# Tracing a minibinder's interface with an interleukin

The target is an interleukin family protein from Laurasiatheria.

Target sequence: MKASGLPICLLSAAFYLFWTPSAGLKTLHLGSCVINTNLQEMRSGFSEIRDSVQAKDEIIDIRILRKTESLQDTKPADQCCLLRHVLRLYLDKVFKNYQTPDQHILRKTSSLANSFLTIKKDLRLCHAHMTCPCGEEAMEKYSQILSHFEELTPQAAVVKALGELDILLQWMEEMK

Starting minibinder sequence: NIEIILIIKLILKTMIKILKRKIRKIKKKAEEEDEDEEEEEELQEEAEELEDELDQVEIQYFFYKQLIKQQIKKQQ

Predicted structure:
Amino acid sequence: MKASGLPICLLSAAFYLFWTPSAGLKTLHLGSCVINTNLQEMRSGFSEIRDSVQAKDEIIDIRILRKTESLQDTKPADQCCLLRHVLRLYLDKVFKNYQTPDQHILRKTSSLANSFLTIKKDLRLCHAHMTCPCGEEAMEKYSQILSHFEELTPQAAVVKALGELDILLQWMEEMK
Amino acid sequence: NIEIILIIKLILKTMIKILKRKIRKIKKKAEEEDEDEEEEEELQEEAEELEDELDQVEIQYFFYKQLIKQQIKKQQ
Repeated sequence: MKASGLPICLLSAAFYLFWTPSAGLKTLHLGSCVINTNLQEMRSGFSEIRDSVQAKDEIIDIRILRKTESLQDTKPADQCCLLRHVLRLYLDKVFKNYQTPDQHILRKTSSLANSFLTIKKDLRLCHAHMTCPCGEEAMEKYSQILSHFEELTPQAAVVKALGELDILLQWMEEMK
Repeated sequence: NIEIILIIKLILKTMIKILKRKIRKIKKKAEEEDEDEEEEEELQEEAEELEDELDQVEIQYFFYKQLIKQQIKKQQ
């Protein structure tokens, strides 16, 4: 009884995992905090539902995520902390409250939430290693974002914030 | 199959209750160890790891909760 096919199968599975899971990863430099993200996958997933999600946003004269609060325009020492708080807002107030009758949208938002959880865990490790300090600029910018979110009713804020994911994902894409 | 989805939702809800109880106990123990900064730090790190796990289970719970709602509407 020779299992010559089994070792080849295990080797192929290892190579498959090595080659395919790394596709679409981007390294984010958030000051001293360096993480790898599946940003291309997140952007592709959101693009499939973007028009549907944004069409539900009826308040066009208010934005939660504004240019003055972008990661690119934030000093490097505060970028990690700012992103960490914004991800926490999305996980606590948006992903856990967004309801949809569309199963495709539900699956994609769940996938995006899981990606955000992974990034949050990586930023927590940076914070534990003192590479994610919270300076005055990070806290002030997050306070402004939170104020914009709280200016809206909870239901309107959730819908608008989800539609603004392309803005947040673009902020991460623009990091070097 | 709605019966399987209902079982998964129940398991996730039970996991949430267990994780919340575990986190509460660890945080209370960390509060009691204010003389040993190294032990308090280890307990806080353990609590944060469990909080990450709780977040993951809560996201899954919310997903299955909505999926059940959709399956019930299809039967109407």

All structures and binding effects described here were computed, and none was measured.

## The second helix and its charged neighbors

The starting design served as the reference for the first candidate, Asp55→Gln + Phe62→Asn, both mutations in the binder's second helix. Asp55 had formed salt bridges with the target's Arg88, Lys96 and Lys120, close to the like-charged Asp92, while Phe62 lay against target residues Lys96 to Tyr98. The pair was predicted to be harmless, though no improvement, so the reference stayed. Gln55 hydrogen-bonded to Asp92 and Lys120, and Asn62 made only faint contact. Relief from repulsion may have offset the lost salt bridges.

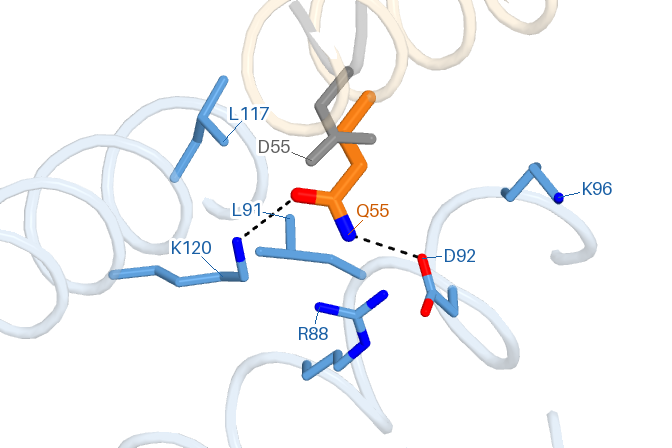
Asp55→Gln near the target's Arg88, Asp92, Lys96 and Lys120, with the old side chain gray, the new one orange and target residues blue. Each close-up shows one of several predicted models, with close polar atoms joined by dashes; the description keeps to bonds found in a majority of the models.

In Glu49→Gln + Gln66→Asn, Glu49 had only grazed the target's Arg124, whereas Gln66 had hydrogen-bonded to the backbone of the target's Tyr98 and Thr100. This candidate was predicted to be harmful. Asn66 still touched the target's Leu106 but lost the hydrogen bonds. Asparagine has the same amide on a side chain one carbon shorter, which probably left the loop out of reach.

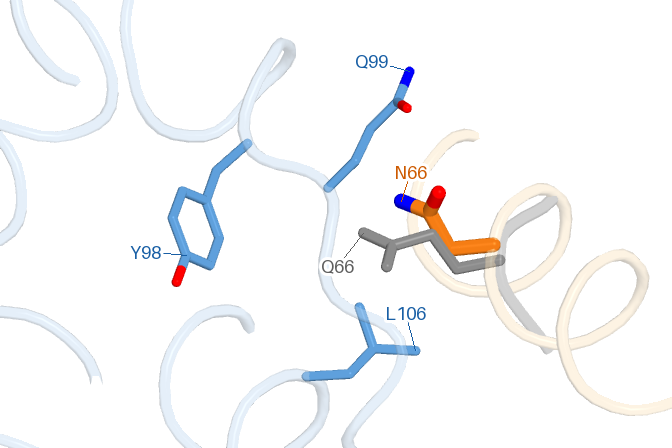
Gln66→Asn by the target's Tyr98, Gln99 and Leu106, with the old binder laid onto the new pose.

Phe62→Arg + Gln66→Leu replaced both the ring beside the target's Lys96 and the amide bonded to the neighboring loop. The predicted effect was very harmful, and the binder could not be placed reliably. No contacts could therefore explain the result, although leucine's side chain cannot hydrogen-bond and arginine might be repelled by Lys96.

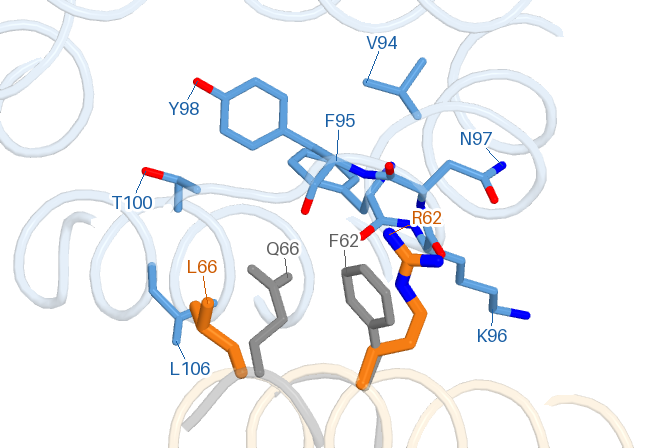
Phe62→Arg + Gln66→Leu laid onto the earlier pose, beside target residues Val94 to Tyr98, Thr100 and Leu106.

Next came Asp52→Val + Lys69→Arg. Asp52 had made salt bridges with the target's Lys120 and Arg124, and Lys69 a hydrogen bond with the target's Gln99. Together the mutations were predicted to be very harmful. Val52 merely rested against the target's Lys121, and Arg69 scarcely reached Gln99. Removing an acid from this basic patch was the likelier cause, though the two effects were not separated.

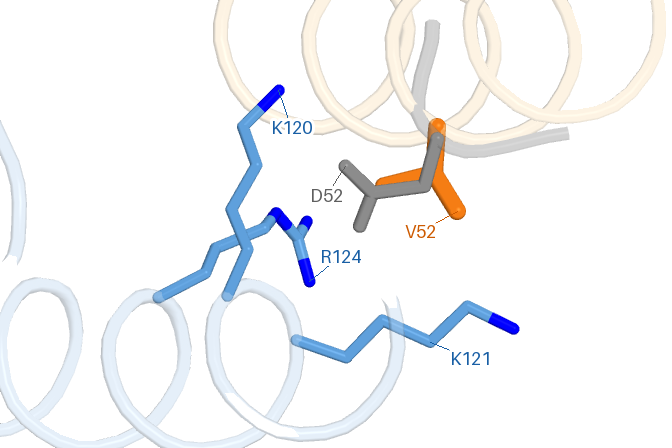
Asp52→Val facing the target's Lys120, Lys121 and Arg124.

Glu48→Asp + Glu49→Gly altered two residues that had only brushed the target's Arg124. It was predicted to be harmless, and the reference was kept. Asp48 settled against Arg124, while the binder's Asp55 lost its salt bridge to the target's Arg88. Tolerance of glycine suggested that the side chain at 49 contributed little.

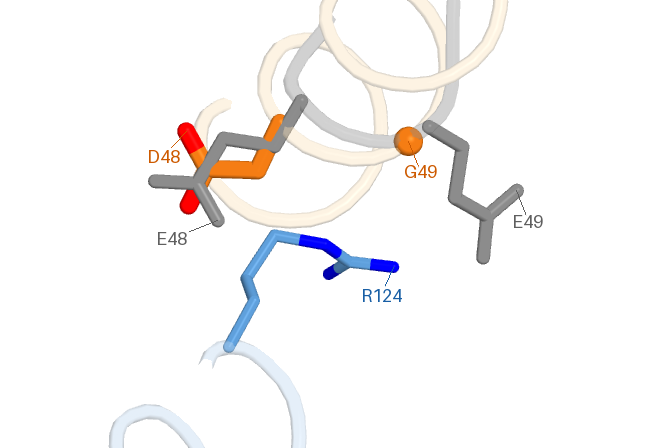
Glu48→Asp + Glu49→Gly near the target's Arg124.

## Around the target's Leu106 and Lys96

Glu49→Ala + Phe63→Lys combined that peripheral position with a ring that had nestled against the target's Leu106, Arg107 and Ser110. The candidate was predicted to be severely harmful and yielded no dependable pose. Since position 49 had tolerated glycine, suspicion fell on Lys63, which would trade aromatic packing for a positive charge near Arg107.

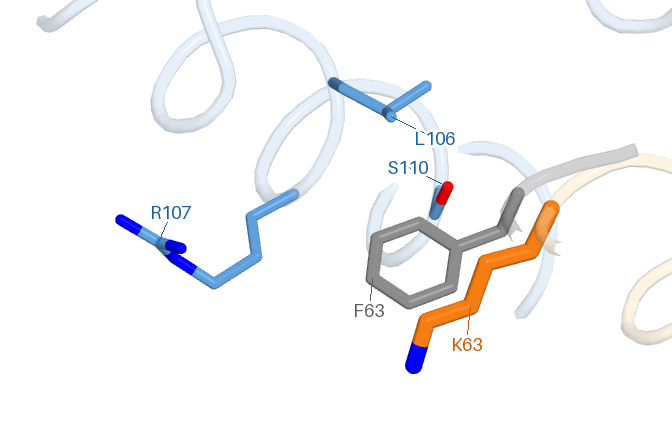
Phe63→Lys with the target's Leu106, Arg107 and Ser110.

Glu58→Ala + Leu67→Ala trimmed a salt-bridge partner of the target's Lys96 and a side chain resting on the target's Gln103. A harmful effect was predicted. Both alanines made only marginal contact, and the binder's Asp55 also lost its bridge to Lys96. Lost charge pairing, lost packing or both could have been responsible.

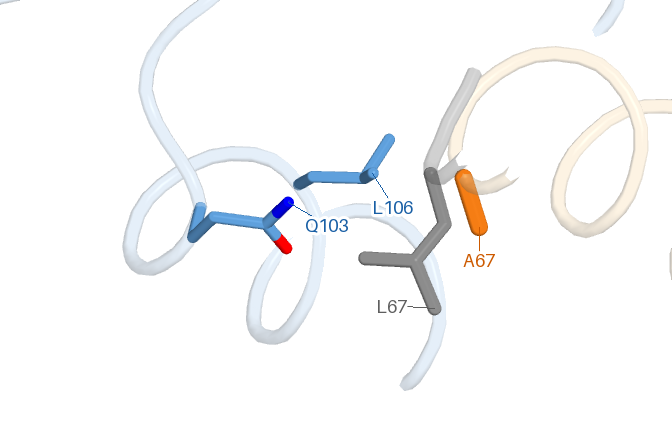
Leu67→Ala near the target's Gln103 and Leu106.

Asp55→Asn + Glu58→Pro removed both acids that had paired with the target's Lys96. This was predicted to be harmless, without displacing the reference. Asn55 hardly touched Lys96 and Pro58 had no stable partner, so the contacts did not explain the result. The binder also took a different pose, making this weak evidence that a helix-disrupting proline would suit the original arrangement.

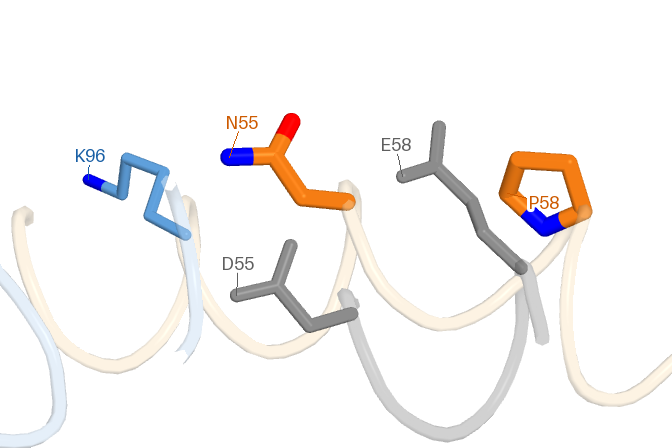
Asp55→Asn + Glu58→Pro near the target's Lys96, with the old binder laid onto the new pose.

Glu49→Val + Phe63→Tyr again changed the residue skirting the target's Arg124 and the ring beside the target's Leu106. The pair was predicted to be helpful and became the reference. Tyr63 retained contact with Leu106 and Arg107, Val49 stayed peripheral, and the binder's Glu48 gained a salt bridge with the target's Arg84. Tyrosine may have suited this partly polar surface by keeping the ring while adding a hydroxyl, although no new hydrogen bond appeared there.

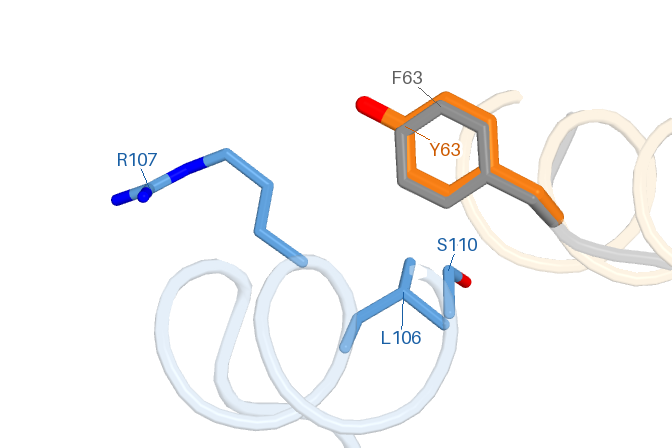
Phe63→Tyr against the target's Leu106, Arg107 and Ser110.

## Along the target helix from Leu106 to Arg124

In the new reference, Gln56 touched the target's Leu117 and hydrogen-bonded to Lys121, while Ile59 sat on the target's Ala113 and Leu117. Gln56→Glu + Ile59→Met was predicted to be harmful. Glu56 formed a salt bridge with Lys121 but left Leu117, and Met59 gave up Ala113 while reaching the target's Leu91, Phe95 and Lys96. The additional partners apparently did not compensate, perhaps because compact isoleucine fitted better than flexible methionine.

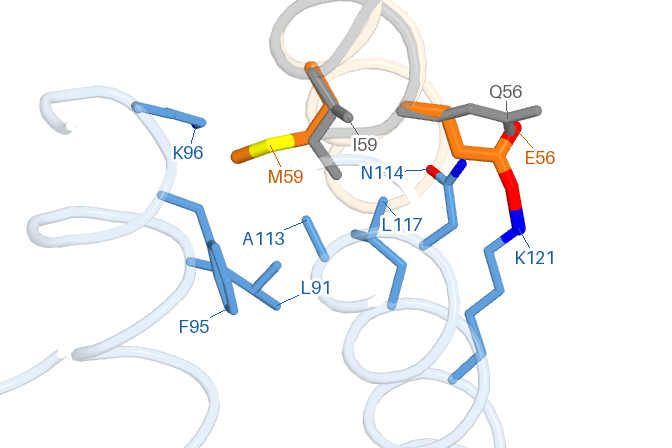
Gln56→Glu + Ile59→Met among the target's Leu91, Phe95, Lys96, Ala113, Leu117 and Lys121.

Asp52→Glu + Gln56→Tyr lengthened the acid bridging the target's Lys120 and Arg124 and replaced the amide bonded to Lys121. The prediction was harmful. Glu52 kept its salt bridge to Arg124 but not to Lys120, and Tyr56 lay on the target's Leu117 without the hydrogen bond. Preserving charge at 52 may be insufficient if the length changes.

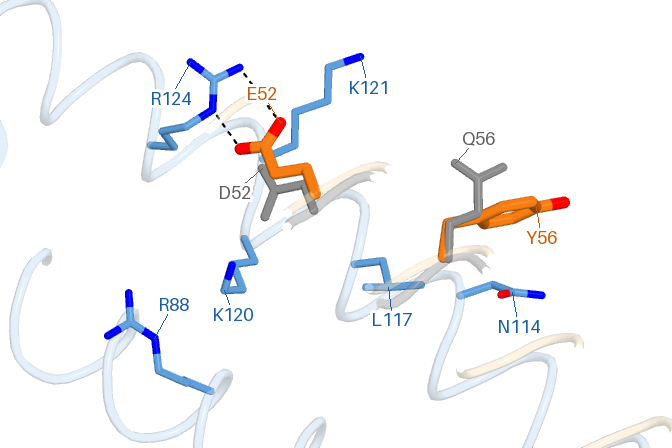
Asp52→Glu + Gln56→Tyr facing the target's Leu117, Lys120, Lys121 and Arg124.

Asp55→Glu + Leu67→Phe enlarged two side chains. Asp55 had paired with the target's Lys96 and Lys120, while Leu67 now only skimmed the target's Gln103 and Leu106. The combination was predicted to be very harmful. Glu55 lost the Lys96 bridge and remained near the target's Asp92, Phe67 pressed against Leu106 and Arg107, and the binder's Glu48 lost Arg84. The extra bulk may have unsettled the helix's fit.

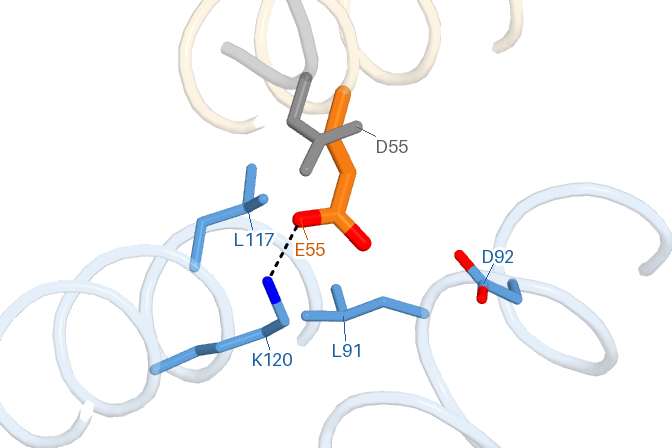
Asp55→Glu by the target's Leu91, Asp92, Leu117 and Lys120, with the old binder laid onto the new pose.

Tyr63→Phe + Ile68→Val restored the original ring beside the target's Leu106 and Arg107 and shortened a residue with no lasting target contact. It was predicted to be harmful. Phe63 regained the target's Ser110, but the bridge from binder Glu48 to target Arg84 disappeared. Because Val68 also stayed clear of the target, this supported a preference for tyrosine at 63 without proving it.

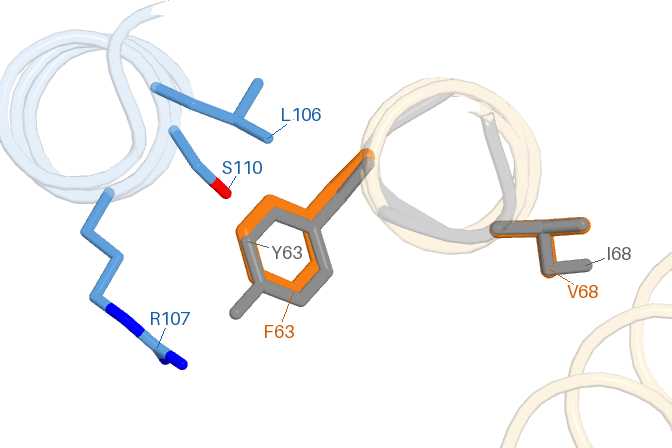
Tyr63→Phe + Ile68→Val, with the target's Leu106, Arg107 and Ser110.

## The target's loop and the basic end of the site

Glu45→Lys + Phe62→His changed a residue just touching the target's Ala128 and the ring spread over target residues Phe95 to Gln99. Predicted to be harmless, it left the reference in place. Lys45 remained marginal, while His62 hydrogen-bonded to the backbone of Phe95, Lys96 and Tyr98. Polar bonding seemed able to replace much of the ring's packing.

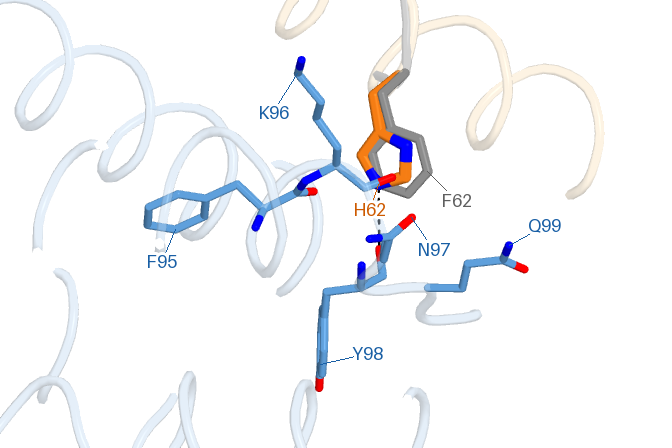
Phe62→His beside target residues Phe95 to Gln99.

In Glu51→Tyr + Asp52→Asn, Glu51 had had no steady partner, while Asp52 had bridged the target's Lys120 and Arg124. This candidate was predicted to be very harmful. Tyr51 found no partner either, and Asn52 kept only a hydrogen bond to Lys120. Asparagine is nearly the same shape as aspartate, so the result pointed to the importance of charge at 52.

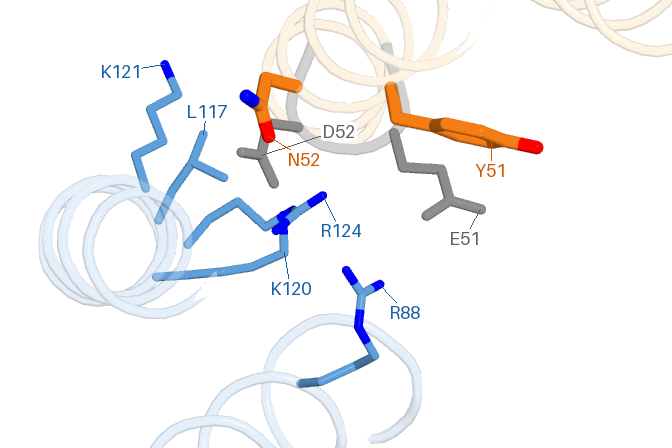
Glu51→Tyr + Asp52→Asn near the target's Arg88, Leu117, Lys120, Lys121 and Arg124.

Glu48→Arg + Glu58→Gln replaced acids paired with the target's Arg84 and Lys96, respectively. The mutations were predicted to be harmful. Arg48 lay against the target's Arg124, and Gln58 held Lys96 through a hydrogen bond and packing. Both salt bridges were gone, and added positive charge probably suited this basic surface poorly.

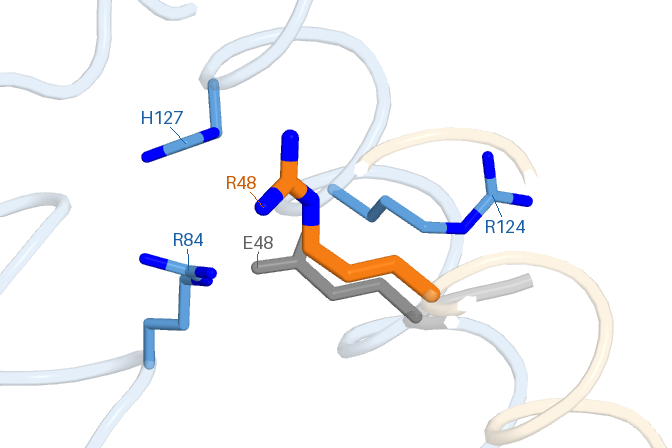
Glu48→Arg among the target's Arg84, Arg124 and His127.

Phe62→Leu + Gln66→Met put aliphatic side chains in place of the ring covering the target's Phe95 to Gln99 and the amide bonded to the backbone of Tyr98 and Thr100. The effect was predicted to be very harmful. Leu62 touched only the target's Lys96, and Met66 only Leu106. Every candidate that replaced Gln66 had fared worse, suggesting that its backbone hydrogen bonds mattered, although it was never mutated alone.

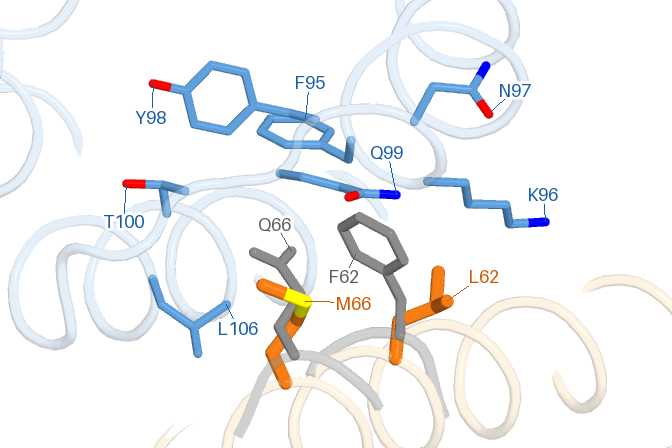
Phe62→Leu + Gln66→Met beside target residues Phe95 to Thr100 and Leu106.

Glu48→Asp + Phe62→Asn shortened the acid paired with the target's Arg84 and replaced the ring lying along the target's Phe95 to Gln99. It was predicted to be helpful and became the reference. Asp48 kept the Arg84 bridge and also touched the target's Arg124, while Asn62 hydrogen-bonded to the backbone of Phe95. These contacts may have outweighed the lost ring packing and the lost bridge from binder Asp55 to target Lys96. Each mutation had appeared earlier in a harmless pair, so the gain probably depended on context and could not be assigned to either.

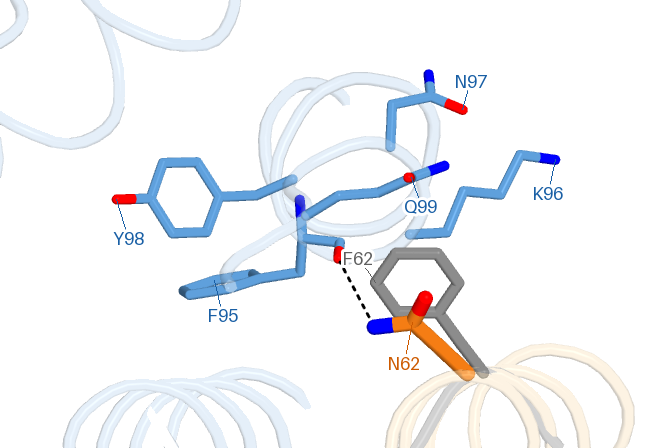
Phe62→Asn beside target residues Phe95 to Gln99.

## What the target asks of a binder

The best design carried Glu48→Asp + Glu49→Val + Phe62→Asn + Phe63→Tyr. Its predicted binding was far better than that of the starting design, and its interface was modelled with confidence.

Final sequence: NIEIILIIKLILKTMIKILKRKIRKIKKKAEEEDEDEEEEEELQEEADVLEDELDQVEIQYNYYKQLIKQQIKKQQ

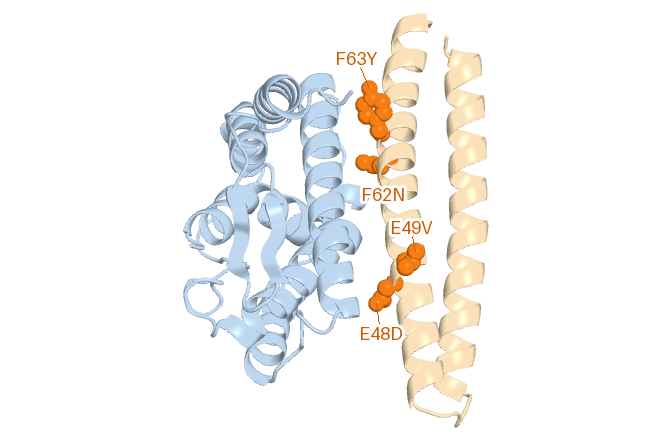
The final complex, with the target pale blue, the binder pale orange and the side chains that differ from the start as orange spheres.

The predictions favored a helix presenting acids to the target's basic residues. The clearest case was the binder's Asp52, between the target's Lys120 and Arg124, where both charge and length appeared to matter. Binder residues Asp48, Glu51, Asp55 and Glu58 paired with the target's Arg84, Arg88, Lys120 and Lys96, respectively, although position 55 also tolerated neutral amides.

In the middle of the helix, the predictions favored keeping the binder's Gln56 and Ile59 against the target's Leu117, with an aromatic ring at 63, preferably tyrosine, on the target's Leu106. At the target's loop, they favored Gln66, long enough to hydrogen-bond to the backbone of Tyr98 and Thr100. Binder position 62 accepted phenylalanine or a polar residue able to bond to the backbone, such as asparagine or histidine, while positions 45 and 49 appeared permissive.

The changes to avoid, judging from these paired mutations, were neutralizing Asp52, replacing Gln66 with a shorter or nonpolar residue, placing positive charge at 48, 62 or 63, and enlarging the side chains at 52, 55, 56 or 67.